User: The target is the universal stress protein YxiE: MLFKKILVSYDDSDLSKKALQKAADLARLDADTELDVLNVVTVPTNQFVVGEVYRQVRESIIKYGHEVVSRTDQTLDALPNKTETFVKEGQPVRTIIEFAGQNDYDLIVIGSRGLSGVKEFLGSVSHGVVQRSQVPVLIVK

The starting binder is a nanobody: QLQLVESGGGLVQAGGSMRLSCAASRNRAFAYEGWHRQAPGKQRELVAKIIFGGIDYADSVKGRFTISRDNTKNTVYLQMNSLKVEDTAVYYCAARTFTSEEFYWGQGTQVTVSS

Computed backbone of the complex, before any changes:
């Protein structure tokens, strides 16, 4: 068994959809491999997002995060593997790293943010995860 | 495939209490989780539901029944207190994800309240 427990960071972008499919292909190699999906939501705070507005914005963002991960159900349910979906509130890089460590994942799979133009090969989240991860990271372009 | 499994039913005397459990086979995001019941010769009726962010009860059980969720166990509970003979029914748990058009249903568990 190459990987025991794989974590996919998923945000419904085209690249995260490709990352999910690649992770699913890896998980199929051994039915005992677990494959989980994480969406991290960040609730903005500023002079306009306070009090009751903050609660309403937070509830909407968290609900949308749940909708996002539900869009992975068809892919996950087609696998023989054990699969779970999660939504966590926090700063993306920190949350992904902490969640992976706390739950003993041995691979993180994320999409690279492809940049239109000529500047970067990685987005800020994928770059931060690569820099801070204690386990292998598979970047999917 | 997502499955719901009820447990905790059985025989109880009127005035007693019982806790039903509905375990989901996988952790998924649900837009709807609920308990329904069907008494002999009657149609299935809503007992209690959790719609994302809100909880509702049928009038006949308000104050006696409590629905709750344990996210760490993927389990929804129905705590039934002050049970009455008219609470006798098969109790079903139901759930729907944000993208599914149909409900997932459990197999049902019998609750019998004796006088």
């Amino acid at each position: 068994m190459l990987f025991k427990k794989i974590l996919v960071s998923y945000d419904d972008s085209d690249l995260s959809k490709k990352a999910l499919q690649k992770a699913a292909d890896l998980a199929r190699l051994d039915a005992d491999t677990e494959l989980d999906v994480l969406n991290v939501v960040t609730v903005p705070t500023n002079q306009f997002v306070v009090g009751e507005v903050y609660r309403q914005v937070r509830e909407s963002i968290i609900k949308y995060g749940h909708e996002v991960v539900s869009r992975t159900d068809q892919t996950l349910d087609a696998l023989p593997n054990k699969t779970e979906t999660f939504v966590k509130e926090g700063q993306p890089v920190r949350t992904i790293i902490e969640f992976a460590g706390q739950n003993d994942y041995d691979l993180i799979v994320i999409g690279s943010r492809g940049l239109s133009g000529v500047k970067e090969f990685l987005g800020s989240v994928s770059h931060g995860v690569v820099q801070r991860s204690q386990v292998p990271v598979l970047i999917v372009k | 495939q997502l499955q719901l499994v009820e447990s905790g039913g059985g025989l109880v005397q009127a005035g007693g209490s019982m806790r039903l459990s509905c375990a989901a086979s996988r952790n998924r995001a649900f837009a709807y989780e609920g308990w329904h019941r069907q008494a002999p010769g009657k149609q299935r009726e809503l007992v209690a539901k959790i719609i994302f962010g809100g909880i509702d009860y049928a009038d006949s059980v308000k104050g006696r029944f409590t629905i709750s969720r344990d996210n760490t166990k993927n389990t929804v509970y129905l705590q039934m207190n002050s049970l009455k003979v008219e609470d006798t029914a098969v109790y079903y748990c139901a759930a729907r994800t944000f993208t599914s058009e149909e409900f997932y249903w459990g197999q049902g568990t019998q609750v019998t309240v004796s006088s």

Where do they meet?

Advisor: The site spans a target helix, from Glu59 to Asp77, and the neighboring strand around Thr85. In the binder's CDR1, Asn27 lies along that strand, Arg26 and Arg28 pair with helix aspartates, and Ala29 rests on target His66. Phe52 of CDR2 and Phe98 and Thr99 of CDR3 lie against the helix. Numbering is sequential along each chain, without an antibody scheme. All structures and outcomes here are computed, and none is measured.

User: What does Asn27Lys do in the binder?

Advisor: The modelled interface deteriorates. Asn27 hydrogen-bonds with target Glu84 and the backbone of Thr85, whereas the mutant has no reliable placement. A short amide probably suits this strand edge better than a long, charged lysine. The start remains the working design.

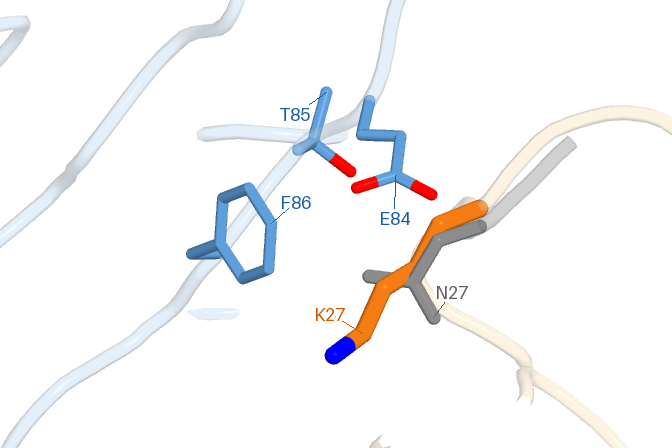
Asn27Lys near target Glu84, Thr85 and Phe86, with the old side chain gray, the new one orange and target residues blue. Only one of the repeated predictions is pictured each time, with dashes for its possible hydrogen bonds; some don't hold up in repeat predictions, and the text doesn't count them.

User: And Glu101Lys, in CDR3?

Advisor: The modelled interface improves, and this becomes the working design. Neither side chain keeps a target contact, but binder Ala29 and Thr99 gain hydrogen bonds with target Ser70. The charge reversal may act indirectly, perhaps easing repulsion from the site's acidic residues.

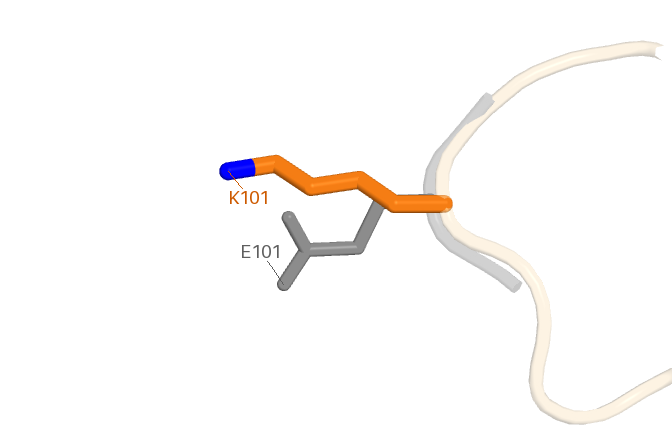
Glu101Lys, with no target residue near enough to draw.

User: What about Asn27Gln with Arg28Tyr?

Advisor: It deteriorates sharply, leaving no dependable pose. Arg28 normally forms salt bridges with target Asp73 and Asp77 and hydrogen-bonds to Thr83. Tyrosine lacks that charge, and glutamine may overreach the strand, though the effects cannot be separated.

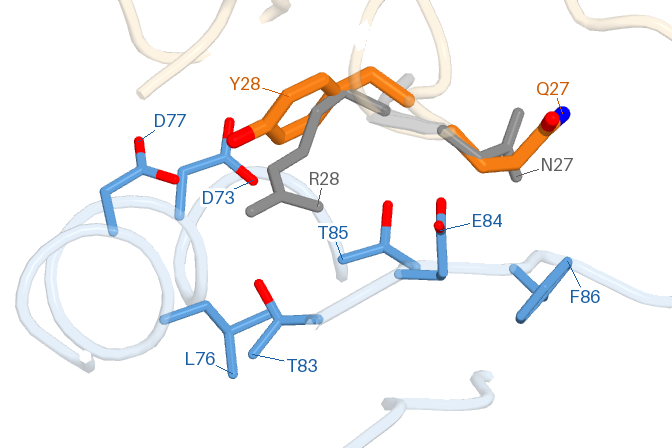
Asn27Gln and Arg28Tyr laid onto the earlier pose, near target Asp73, Asp77, Thr83 and Thr85.

User: How does Ala29Ser with Thr99Asn fare?

Advisor: This pair improves the modelled interface, and both changes join the working design. Ser29 still rests on target His66 and adds a hydrogen bond to it, though alanine's backbone bond to Ser70 goes. Asn99 stays against Ser70 but loses threonine's hydrogen bond there and its contact with target Arg71. The serine hydroxyl is a plausible source of the gain, but neither change is tested alone.

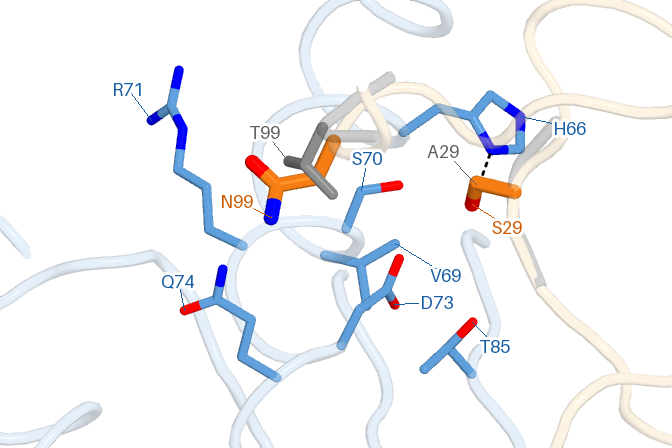
Ala29Ser and Thr99Asn near target His66, Ser70 and Arg71.

User: What happens with Lys101Ser?

Advisor: The interface holds about level, so Lys101 stays. Neither residue steadily touches the target. This suggests that the earlier gain owes more to removing glutamate than to adding a positive charge.

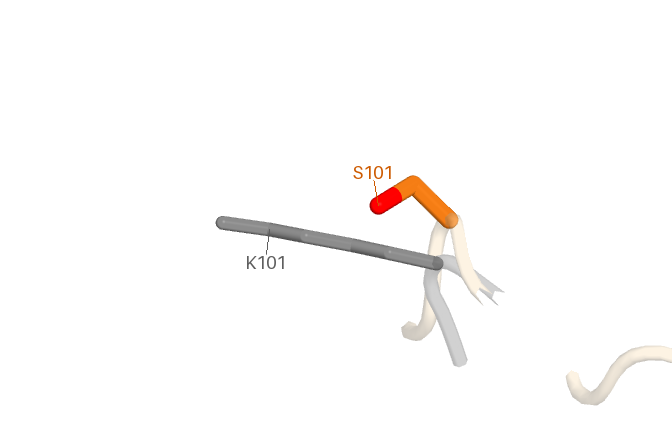
Lys101Ser, with no target residue within drawing range.

User: And Ala31Ser, Thr97Gly and Lys101Glu together?

Advisor: The deterioration is large. Gly97 loses the hydrogen bond that Thr97 makes to target Asp73 in the working design, while positions 31 and 101 have no lasting contact before or after. Binder Phe52 also leaves target Ile62, and contacts around Ser70 rearrange. A looser CDR3 and the returning glutamate could both contribute.

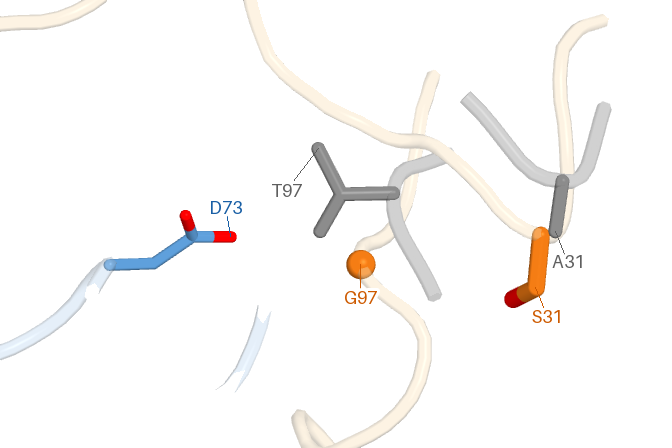
Thr97Gly and Ala31Ser, with target Asp73.

User: What about Thr97Ser with Asn99Thr?

Advisor: The modelled interface is essentially unchanged, and neither change is kept. Ser97 only grazes target Asp73, while Thr99 regains contact with Arg71. A small loss and a small gain may cancel.

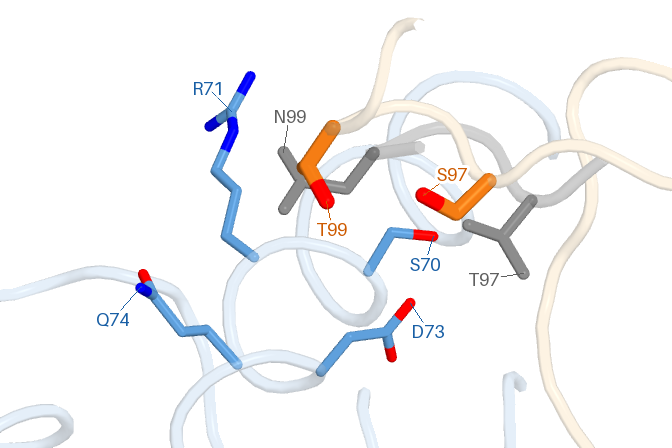
Thr97Ser and Asn99Thr near target Ser70, Arg71 and Asp73.

User: What does Arg28Ser do?

Advisor: The interface deteriorates severely, and the mutant cannot be placed with confidence. This single change isolates Arg28. Serine is neutral and presumably far too short to link target Asp73 and Asp77 on the helix with Thr83 on the strand, as arginine's guanidinium group can.

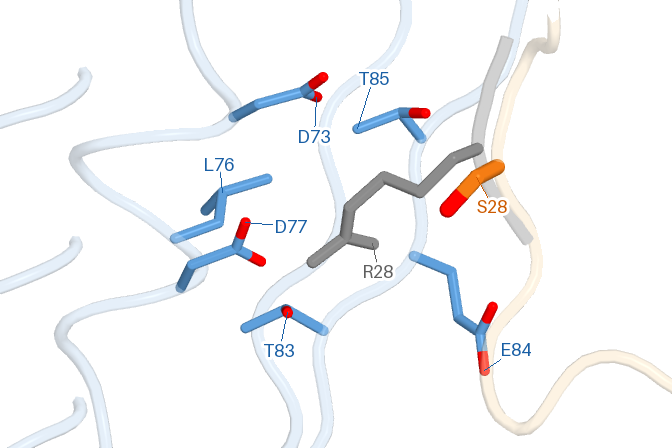
Arg28Ser laid onto the earlier pose, near target Asp73, Asp77 and Thr83.

User: How about Arg28Thr, Ser29Tyr and Phe52Arg?

Advisor: This mutant deteriorates greatly, with no trustworthy pose. It removes the arginine that pairs with the aspartates, puts a bulky ring where serine meets target His66, and replaces the phenyl group against target Ile62 and Lys63 with a positive charge. Losing Arg28 could be enough, so the other changes are hard to judge.

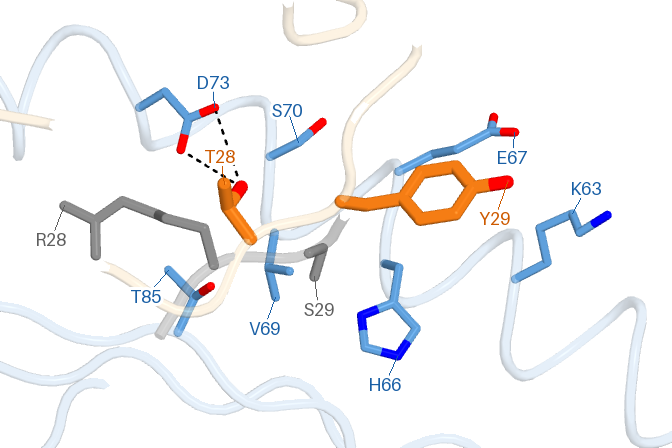
Arg28Thr and Ser29Tyr near target His66, Ser70, Asp73 and Thr85.

User: And Arg28Gln, Ser29Thr and Gly53His?

Advisor: Again the modelled interface deteriorates steeply, and the placement is uncertain. Glutamine can donate hydrogen bonds but cannot replace the salt bridges. Threonine adds a methyl group beside target His66, and histidine replaces a glycine with no stable contact, but their shares are unknown.

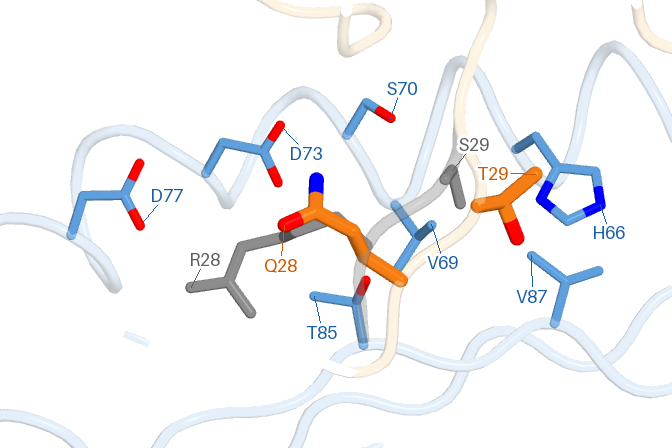
Arg28Gln and Ser29Thr laid onto the earlier pose, near target His66, Asp73 and Asp77.

User: What comes of Arg28Ser, Ser29Asp and Phe98Tyr?

Advisor: A large deterioration follows, without a credible pose. Asp29 brings negative charge near target His66, and Tyr98 adds a hydroxyl to a ring that lies across target Lys63, His66 and Glu67. Because Arg28Ser is already so damaging alone, this says little about either.

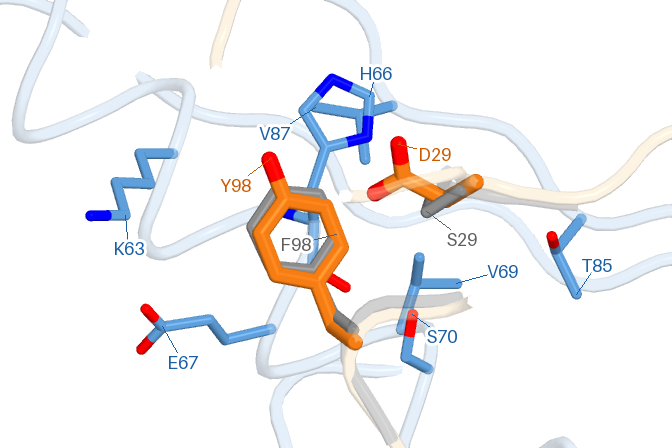
Ser29Asp and Phe98Tyr laid onto the earlier pose, near target Lys63, His66 and Glu67.

User: What about Arg26Ile, Gly53Tyr and Asn99Thr?

Advisor: The modelled interface improves, and the working design takes all three. Arg26, initially paired with target Asp77, by now only brushes Asn81, Thr83 and Glu84, whereas isoleucine settles against Glu84. Tyr53 reaches target Glu59, which glycine does not, and Thr99 recovers Arg71 and the hydrogen bond to Ser70's backbone. Elsewhere, binder Gln1 gains a hydrogen bond to the backbone of target Leu79, while Asn27 loses part of its bonding to Thr85. Broader packing may explain the gain, but no single change can take the credit.

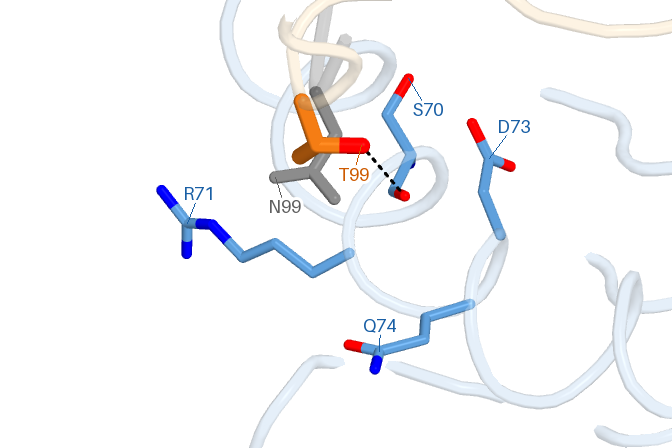
Asn99Thr near target Ser70, Arg71, Asp73 and Gln74.

User: And Tyr53Gly, Thr97Gly and Phe103Pro?

Advisor: The interface deteriorates heavily, and no convincing pose emerges. The changes remove the ring on target Glu59 and a threonine that now only skims Asp73. Phe103 has no regular target contact, but proline there and glycine at 97 may disturb the shape of CDR3.

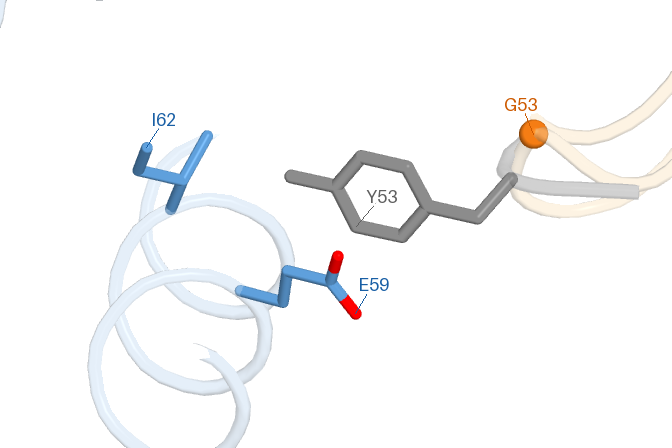
Tyr53Gly laid onto the earlier pose, near target Glu59 and Ile62.

User: How do Asn27Phe, Thr97Lys and Phe98Arg fare?

Advisor: Together they bring a severe deterioration, leaving the pose unresolved. Phenylalanine at 27 has no amide to offer the strand, and Arg98 would put a positive charge near target Lys63. Lys97 might in principle pair with target Asp73, but nothing here shows that it does.

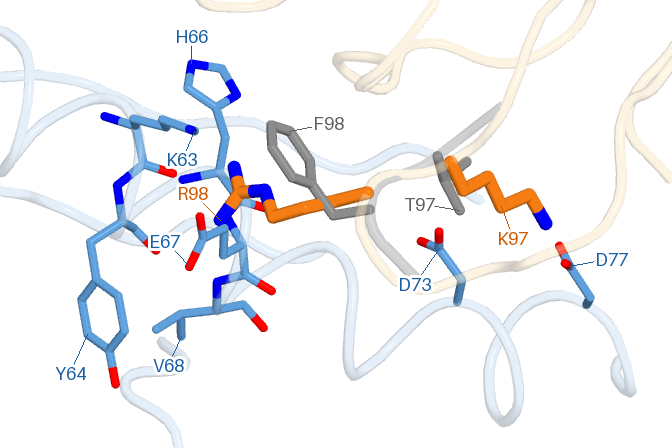
Thr97Lys and Phe98Arg laid onto the earlier pose, near target Lys63, His66, Glu67 and Asp73.

User: What about Ser29Pro, Phe52Val and Phe98Tyr?

Advisor: The modelled interface deteriorates sharply, with no reliable placement. Proline removes the hydroxyl that bonds to target His66 and constrains CDR1, valine offers less surface to Lys63 and His66, and tyrosine makes the ring at 98 more polar. Any of these could contribute.

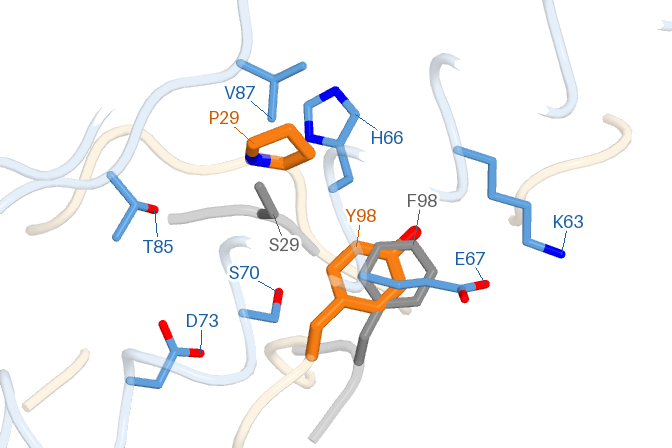
Ser29Pro and Phe98Tyr laid onto the earlier pose, near target Lys63, His66, Glu67 and Ser70.

User: Which design is best overall?

Advisor: The predictions favor this one: QLQLVESGGGLVQAGGSMRLSCAASINRSFAYEGWHRQAPGKQRELVAKIIFYGIDYADSVKGRFTISRDNTKNTVYLQMNSLKVEDTAVYYCAARTFTSKEFYWGQGTQVTVSS

It carries Arg26Ile, Ala29Ser, Gly53Tyr and Glu101Lys, with position 99 back at threonine. Its interface is confidently modelled and greatly improved over the start.

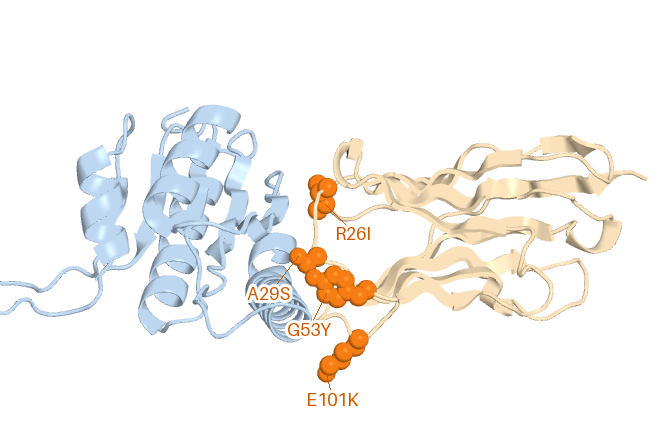
The final complex, with the target pale blue, the binder pale orange and side chains that differ from the start as orange spheres.

User: So what does this target want from a binder?

Advisor: The predictions most clearly favor arginine at binder position 28, joining target Asp73 and Asp77 to Thr83, and asparagine at 27 against the strand at Glu84 and Thr85. Along the helix, they favor a small hydrogen-bonding serine at 29 beside His66, phenylalanines at 52 and 98 over Lys63 and His66, and threonine or asparagine at 99 on Ser70. Isoleucine at 26 and tyrosine at 53 extend the packing. These helix and packing preferences rest on combined changes, so they are less certain.

The predictions argue against replacing Arg28 or Asn27, and against glutamate at 101, where lysine and serine do about equally well. More tentatively, they disfavor putting glycine at 97 or proline into the contacting loops.